The target is a DUF1883 domain-containing protein from unclassified Thalassospira, and the binder is a nanobody; both are numbered sequentially along the chains shown.

Target sequence: MRYNYYDLNHCYANDNVEITLSAAANVRLLDSNNFAKYKQGQRHQFYGGLAQQSPIVMSVPNSGHWYVVVDMQNLRGSTSSSVRKI
Starting nanobody, the first best design so far: QVQLQESGGGLVQAGGSLRLSCAASGGTSSIKAMAWFRQAPGKAREFAAGINLRGGRTDYEDSVKGRFTISRDNAKNTMYLQMNSLKPEDTAVYYCAASTMSIIVKGSGEGFYDYWGKGTQVTVSS

Predicted structure:
Amino acid sequence: MRYNYYDLNHCYANDNVEITLSAAANVRLLDSNNFAKYKQGQRHQFYGGLAQQSPIVMSVPNSGHWYVVVDMQNLRGSTSSSVRKI
Amino acid sequence: QVQLQESGGGLVQAGGSLRLSCAASGGTSSIKAMAWFRQAPGKAREFAAGINLRGGRTDYEDSVKGRFTISRDNAKNTMYLQMNSLKPEDTAVYYCAASTMSIIVKGSGEGFYDYWGKGTQVTVSS
């Protein structure tokens, strides 16, 4: 499965992460353990869902090492994405 | 099933105030965050204010910061939006939304909310 990912490094709780997309895509905010599971195709926990429009801003739920994943699972087409802490 | 019912909309002069309410009923224990979205005529539905129910953290769209205050009465399963210093550009249908995820999603984040009310009209005359 193709995906783009963004390593946010260490984040503090309530840090804001802005995601911009060129087309609708799944956006997942994952801690390190769940990103490892995602990469292996295993069941994982994440925050997020289908983003129909952008930009969206997600608040990091707790301090730690976080990743954003953008994928097209169960979707058609492609998207370009950018992600930044703001 | 979770149901959301907005009330408190109406017509108000610029500079005035309104208080919106959103009563939640049904399986409300699954709700982890709530938000107000608004949709002005001809525009997309956009985030205005949100509250994370696990700790009560709040967040706001920049254009309403300092004027709008979101709050919740846990005992009544009711969320409020106090809107002060209203401007004509605040004219919109205001929607109550709820998520089963303990996260606030701002901007064009409507797809991240599982339950929606039918909306209440707010009209601010100049």
């Amino acid at each position: 499965m193709r995906y783009n990912y963004y390593d946010l490094n260490h984040c503090y709780a309530n840090d804001n992460v802005e995601i911009t997309l060129s087309a609708a895509a799944n956006v997942r905010l994952l801690d390190s353990n769940n990103f490892a599971k995602y990469k292996q195709g295993q069941r994982h926990q994440f925050y997020g869902g289908l983003a129909q429009q952008s930009p969206i801003v997600m608040s990091v739920p707790n301090s730690g090492h976080w990743y954003v994943v953008v994928d097209m699972q169960n979707l058609r087409g492609s998207t370009s994405s950018s992600v930044r802490k703001i | 099933q979770v149901q959301l019912q907005e009330s408190g909309g109406g017509l108000v002069q610029a500079g005035g105030s309104l208080r919106l309410s959103c009563a939640a009923s049904g399986g409300t224990s699954s709700i982890k965050a709530m938000a107000w979205f608004r949709q002005a005529p001809g525009k997309a539905r956009e985030f205005a204010a949100g509250i994370n129910l696990r700790g009560g953290r709040t967040d706001y769209e920049d254009s309403v910061k300092g004027r709008f205050t979101i709050s919740r009465d846990n005992a009544k399963n009711t969320m409020y939006l106090q809107m002060n210093s209203l401007k004509p550009e605040d004219t919109a249908v205001y929607y109550c939304a709820a998520s089963t995820m303990s996260i606030i999603v701002k901007g064009s984040g409507e797809g991240f909310y599982d339950y929606w009310g039918k909306g209440t009209q707010v009209t601010v005359s100049s």

Every structure and every shift in binding described here was computed, and none was checked by measurement.

The first mutant carried S108Q, in the long CDR3 loop. In this mutant, the binder's hold on the target was predicted to be much weaker, so Ser108 stayed. Ser108 had rested against the target's Gln53 and Ser54, while its backbone hydrogen-bonded with the backbone of the target's Pro55. With glutamine, the model could not place the binder reliably, so the fate of those contacts is unknown. Glutamine is longer than serine but also polar and uncharged, and the contacts alone do not explain so large a loss.

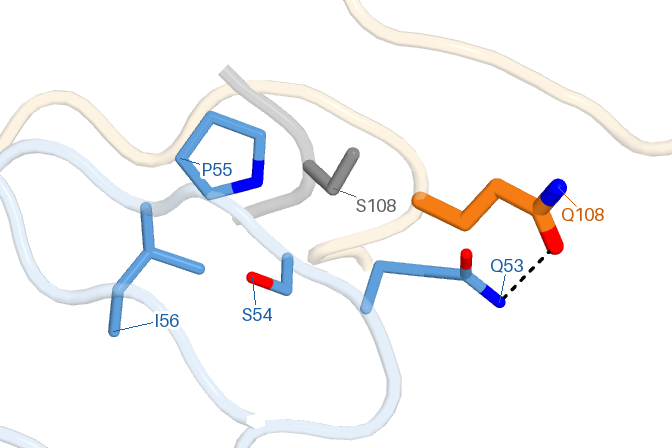
Close-up of S108Q, with the old side chain in gray, the new one in orange and the target's Gln53, Ser54, Pro55 and Ile56 in blue. Throughout, dashed lines are the polar contacts of just the one model drawn; the text counts only contacts that most of the models share.

The second mutant tested M101F, near the start of CDR3. Had it been adopted, the target would have been held far more weakly, according to the prediction, and Met101 was kept. The methionine had sat against the target's Tyr47 and Gly48. Phenylalanine is also hydrophobic, but its ring is bulkier and more rigid than methionine's flexible chain, which may have made it harder to accommodate. No trustworthy arrangement emerged to show where the ring would go.

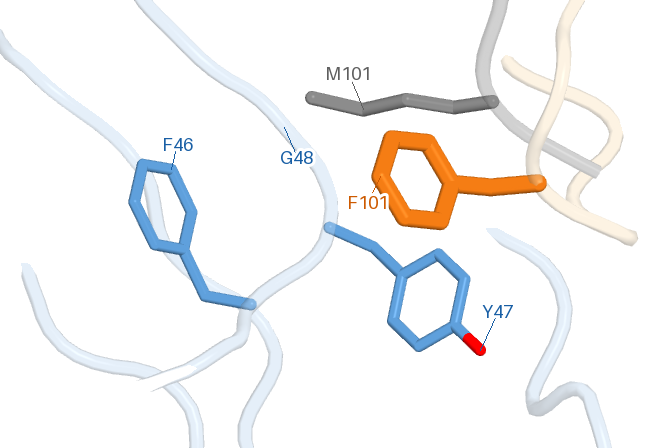
Close-up of M101F beside the target's Phe46, Tyr47 and Gly48.

Next came a double mutant, S102F + F112E, with both substitutions in CDR3. For the binder carrying the pair, association with the target was predicted to be strongly disfavored relative to the best design so far, which remained unchanged. Ser102 had made only slight contact with the target's Tyr47 and Pro61. Phe112 had done much more, covering Gly48, Gly49, Leu50, Ala51 and Ile56. Placing glutamate's negative charge against that largely nonpolar surface was probably costly, but the two substitutions came together, so this mutant cannot divide the blame. The modelled interface was too uncertain to read.

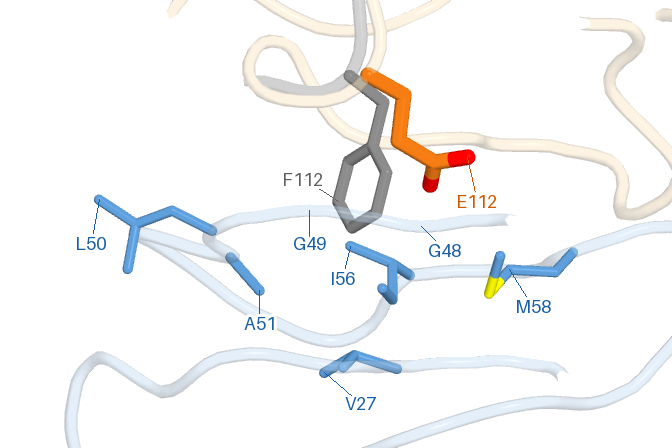
Close-up of F112E laid onto the earlier design's pose, with the target's Val27, Gly48, Gly49, Leu50, Ala51, Ile56 and Met58.

M101F then returned alongside a new partner, in the mutant M101F + G111N. The complex was predicted to bind much less tightly than the best design so far, and neither substitution was carried forward. Met101 still lay against the target's Tyr47 and Gly48, while Gly111 had only grazed Leu50. M101F alone had already given a large predicted loss on this same background, so the effect of asparagine at 111 could not be separated out. Once again, the binder's placement was unreliable.

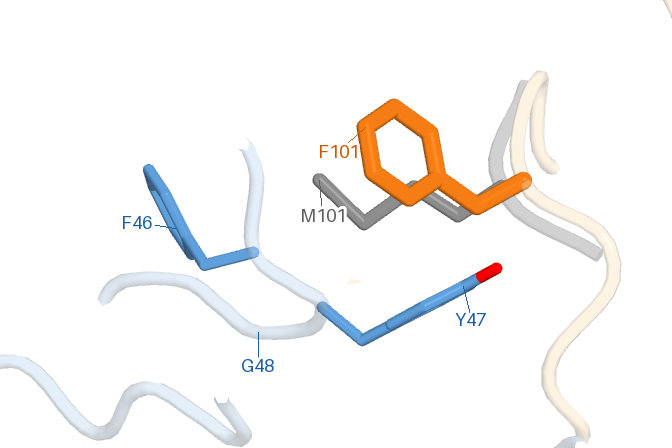
Close-up of M101F from the double mutant, laid onto the earlier design's pose, with the target's Phe46, Tyr47 and Gly48.

The fifth mutant exchanged one aliphatic residue for another: I104L, in the middle of CDR3. In this mutant, the binder's hold on the target was predicted to be stronger, and Leu104 became part of the best design so far. The backbone hydrogen bond between residue 104 and the target's Ser59 was present before and after. The one recorded gain was next door, where the binder's Val105 now also met the target's Ile56. Leucine and isoleucine are equal in size but differ in branching, so a small adjustment of the loop is a plausible cause, though the contacts do not prove it.

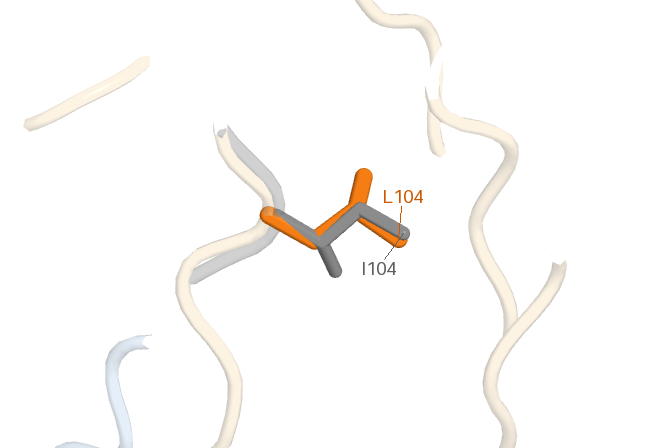
Close-up of I104L, where no target residue is close enough to be drawn.

With Leu104 in place, F112E was tried on its own. Were it adopted, the target would be held far more weakly, the model predicted, so Phe112 was retained. In the improved design, Phe112 covered the target's Gly48, Gly49, Leu50, Ala51, Ile56 and Met58. This mutant isolated the substitution that had earlier been paired with S102F, and it suggests that glutamate at 112 is enough to cause a large predicted loss by itself, at least on this background. A charged side chain facing a mostly nonpolar patch is the likely reason. No dependable set of new contacts was obtained.

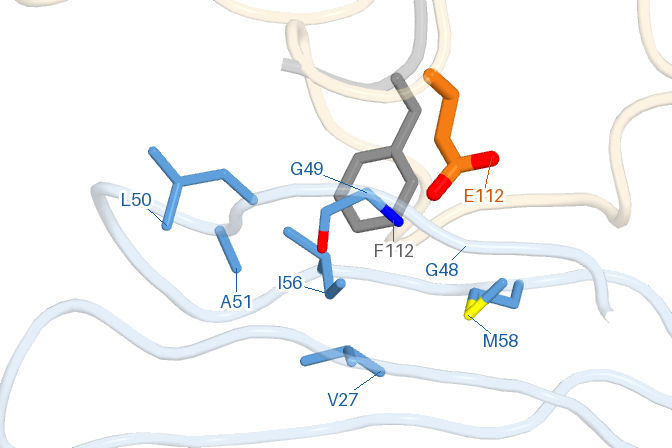
Close-up of F112E laid onto the earlier design's pose, with the target's Val27, Gly48, Gly49, Leu50, Ala51, Ile56 and Met58.

The next mutant combined two CDR3 substitutions, S108R + G111S. For the binder carrying both, association with the target was predicted to be favored over the best design so far, and both were carried forward. Before, Ser108 had touched the target's Gln53, and Gly111 had made faint contact with Gly49 and Leu50. Afterward, Arg108 hydrogen-bonded to Gln53 and lay along Gln53, Ser54 and Pro55, keeping the backbone hydrogen bond with Pro55. The side chain of Ser111 hydrogen-bonded to the backbone of Leu50 and Gln52 and also rested on Gln52. Ile103 lost its contact with Ser59. The added polar contacts probably helped, but this mutant alone cannot say which substitution mattered more.

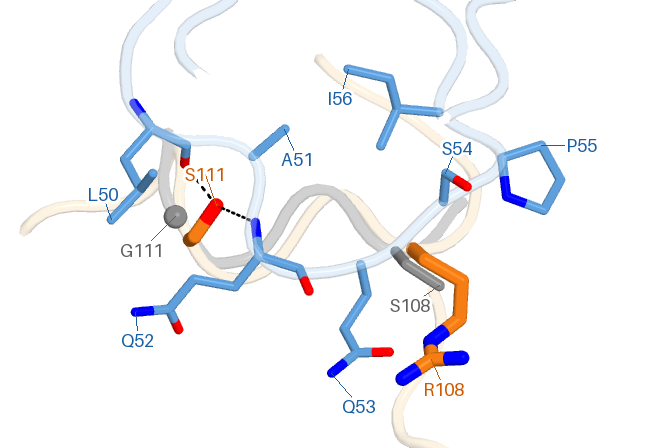
Close-up of S108R and G111S, with the target's Leu50, Ala51, Gln52, Gln53, Ser54, Pro55 and Ile56.

R108K asked whether another positive charge could replace arginine. The complex was predicted to bind much less tightly than the best design so far, and Arg108 stayed. Arginine had hydrogen-bonded to the target's Gln53 and lain against Gln53, Ser54 and Pro55. Lysine keeps the charge, but its end group is smaller and can form fewer hydrogen bonds. That suggests charge alone was not sufficient here, although the model offered no firm view of lysine's own contacts.

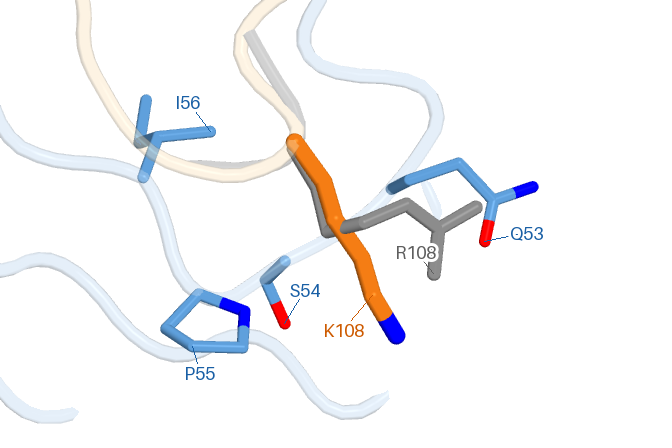
Close-up of R108K laid onto the earlier design's pose, with the target's Gln53, Ser54, Pro55 and Ile56.

The ninth mutant joined G107T + F112Y. In this mutant, the binder's hold on the target was predicted to be much weaker, and both original residues remained. Gly107 had only skimmed the target's Pro55, whereas Phe112 had covered Gly48, Gly49, Leu50, Ala51 and Ile56. Tyrosine preserves the aromatic ring but adds a polar hydroxyl, which may have suited that surface poorly. Threonine arrived at the same time, however, so the loss cannot be assigned to either substitution, and the new interface was not resolved with confidence.

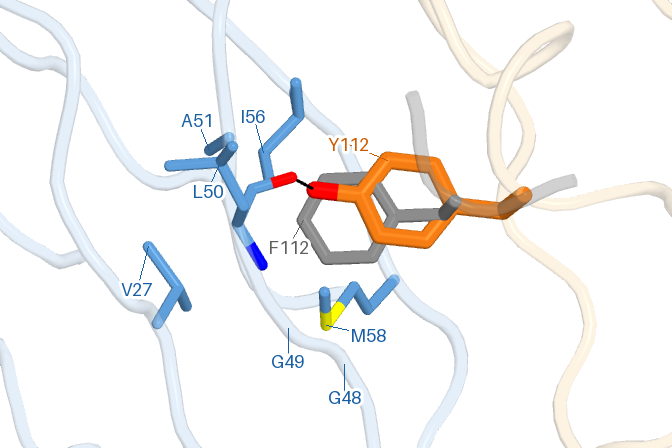
Close-up of F112Y, with the target's Val27, Gly48, Gly49, Leu50, Ala51, Ile56 and Met58.

R108S put the starting residue back at 108 while leaving Ser111 in place. Had it been adopted, the target would have been held far more weakly, by prediction, so arginine was kept. The change removed the side chain that had reached Gln53, Ser54 and Pro55 on the target. Serine is much smaller and uncharged, so it probably could not replace those contacts. The comparison indicates that Arg108 mattered once Ser111 was present; it does not reveal what G111S would do alone. How the serine version would sit on the target remained unclear.

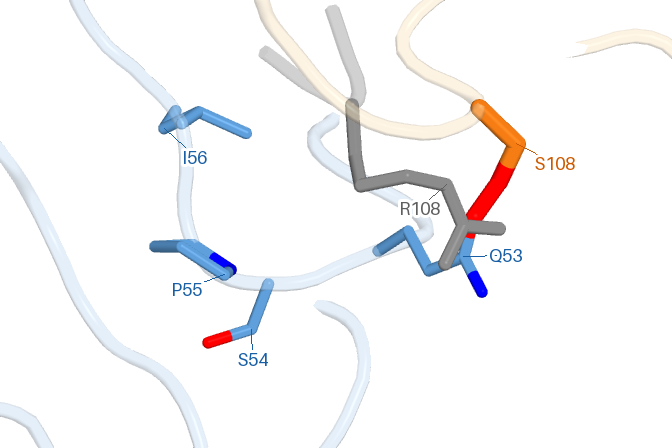
Close-up of R108S, with the target's Gln53, Ser54, Pro55 and Ile56.

Attention returned to position 104 with L104Q. For the binder carrying it, association with the target was predicted to be strongly disfavored relative to the best design so far, and Leu104 stayed. The leucine had made only slight contact with the target's Val57, Met58 and Ser59. Glutamine is similar in length but polar, so the result may reflect a need for a hydrophobic side chain here. The sparse contacts do not show what that side chain was supporting, and the mutant's pose was not reliable enough to help.

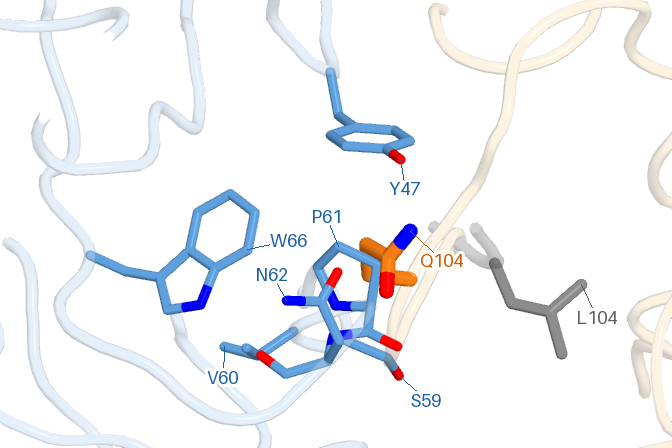
Close-up of L104Q laid onto the earlier design's pose, with the target's Tyr47, Ser59, Val60, Pro61, Asn62 and Trp66.

S102T was a modest change on paper, adding one methyl group to a small polar residue. The complex was predicted to bind much less tightly than the best design so far, and Ser102 was left alone. Ser102 had made just a light contact with the target's Tyr47. The extra bulk may have disturbed the loop, but so minor a contact does not explain so large a predicted loss, and no settled interface was available for comparison.

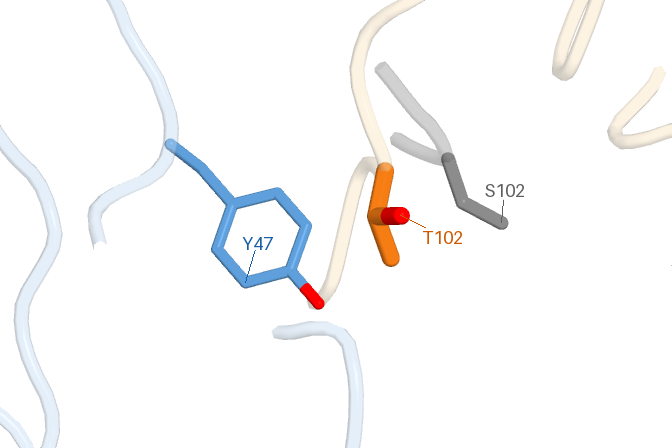
Close-up of S102T laid onto the earlier design's pose, with the target's Tyr47.

L104A kept position 104 nonpolar but shortened it. In this mutant, the binder's hold on the target was predicted to be much weaker, and leucine stayed again. Its contacts with the target's Val57, Met58 and Ser59 had been slight. Alanine is hydrophobic but much smaller, so bulk as well as nonpolar character seems to matter. Since the model did not settle on a pose, the consequence for the surrounding loop could not be seen.

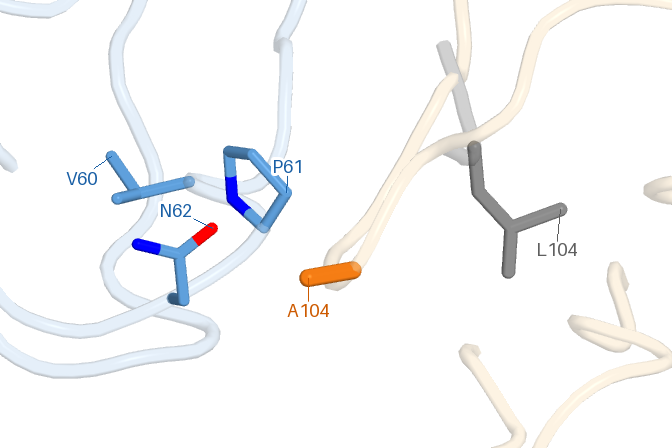
Close-up of L104A laid onto the earlier design's pose, with the target's Val60, Pro61 and Asn62.

Two large aromatic residues entered together in I103W + F112W. Were both adopted, the target would be held far more weakly, the model predicted, and neither was kept. Ile103 had rested against the target's Tyr47 and Pro61, and Phe112 against Gly48, Gly49, Leu50, Ala51 and Ile56. Tryptophan is larger than either original residue, so crowding is a reasonable suspicion. The pair leaves open which position suffered, and the predicted arrangement was too doubtful to decide.

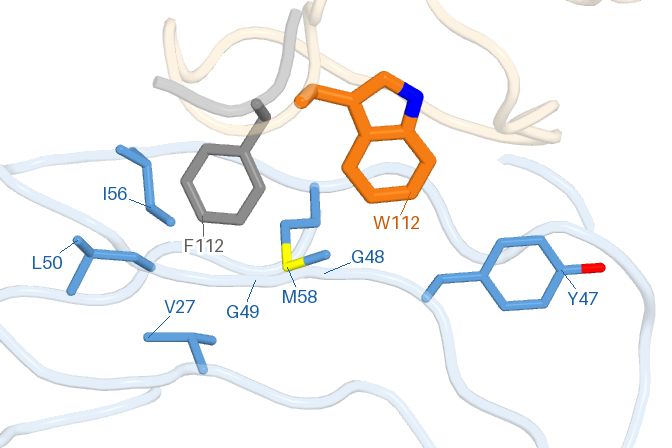
Close-up of F112W laid onto the earlier design's pose, with the target's Val27, Tyr47, Gly48, Gly49, Leu50, Ile56 and Met58.

The next mutant, L104I + R108G, restored isoleucine at 104 and removed the side chain at 108. For this binder, association with the target was predicted to be strongly disfavored relative to the best design so far, which was retained. This time the contacts could be read. Ile104 formed a backbone hydrogen bond with the target's Ser59, but Gly108 made only slight contact with Gln53, Pro55 and Ile56. Elsewhere, the binder's Arg57 no longer rested on Asn14, Val105 lost Ile56, and Ser111 lost its hydrogen bond to the backbone of Gln52. Losing arginine's long polar side chain probably contributed, but the shares of the two substitutions remain unknown.

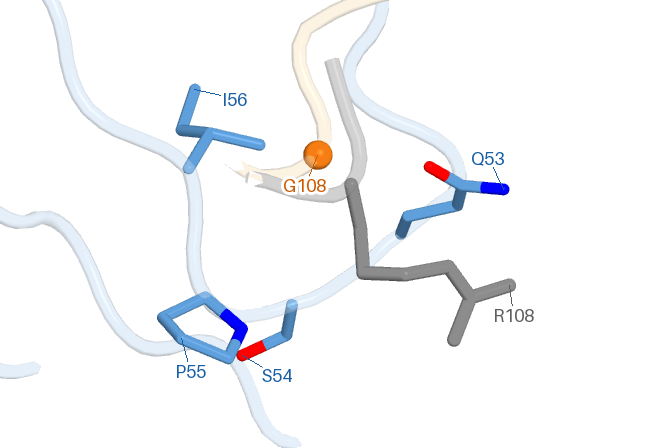
Close-up of R108G, with the target's Gln53, Ser54, Pro55 and Ile56.

The last mutant, I103F, tested an aromatic residue at 103 by itself. The complex was predicted to bind much less tightly than the best design so far, so Ile103 remained. Isoleucine had lain against the target's Tyr47 and Pro61. Phenylalanine is also hydrophobic but larger and flat, and it may have fitted this part of the interface less well. Its actual contacts could not be modelled with confidence.

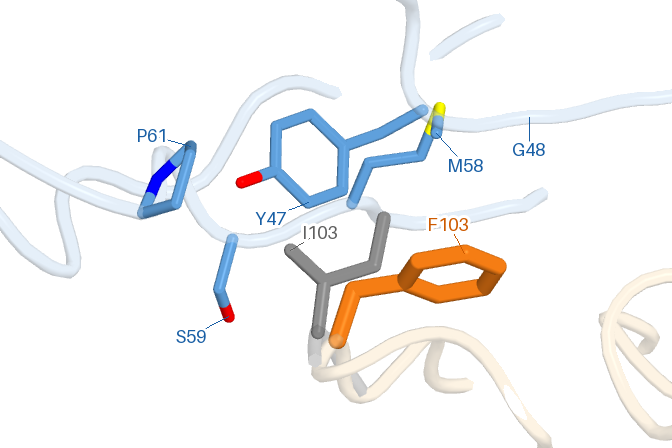
Close-up of I103F laid onto the earlier design's pose, with the target's Tyr47, Gly48, Met58, Ser59 and Pro61.

The overall best was therefore the mutant carrying I104L + S108R + G111S, predicted to bind far more strongly than the starting nanobody.

Final nanobody: QVQLQESGGGLVQAGGSLRLSCAASGGTSSIKAMAWFRQAPGKAREFAAGINLRGGRTDYEDSVKGRFTISRDNAKNTMYLQMNSLKPEDTAVYYCAASTMSILVKGRGESFYDYWGKGTQVTVSS

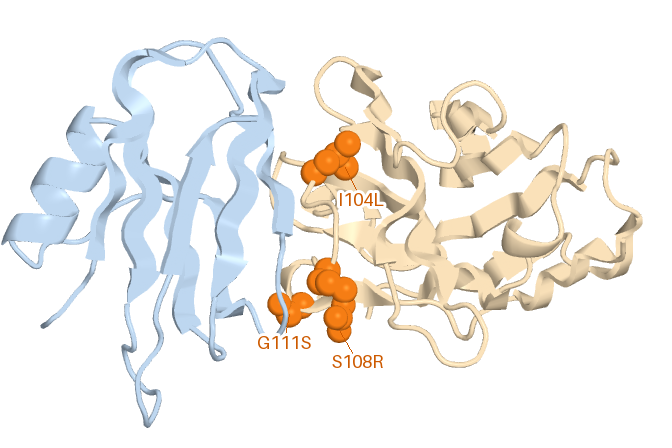
The whole final complex, with the target in pale blue, the binder in pale orange and the side chains that differ from the start as orange spheres.

For this target, the predictions favored a CDR3 that joined a nonpolar core to a polar edge. At the core, Phe112 covered the target's Gly48, Gly49, Leu50, Ala51 and Ile56. Glutamate there was strongly disfavored on its own; tyrosine and tryptophan appeared only in losing pairs, so their individual effects are uncertain. Met101 and Ile103 both met Tyr47, and the predictions favored keeping these aliphatic side chains: phenylalanine alone was strongly disfavored at either position. Position 104 favored leucine over glutamine or alanine, and over isoleucine in the starting background, even though its direct contacts were slight.

At the polar edge, arginine at 108 was favored for reaching Gln53, Ser54 and Pro55. Lysine and serine were poor substitutes with Ser111 present, and glutamine failed in the starting background. Ser111 offered hydrogen bonds to the backbone of Leu50 and Gln52, but its separate value was never tested. Ser102 was best left small, since even threonine was strongly disfavored. Lys106, through its backbone hydrogen bond with Val57, and Arg57, through its hydrogen bond to Asn14, also belonged to the predicted interface; neither was varied, so keeping them is the cautious choice. Overall, the predictions advised against charge at 112, added aromatic bulk at 101 or 103, and loss of arginine at 108.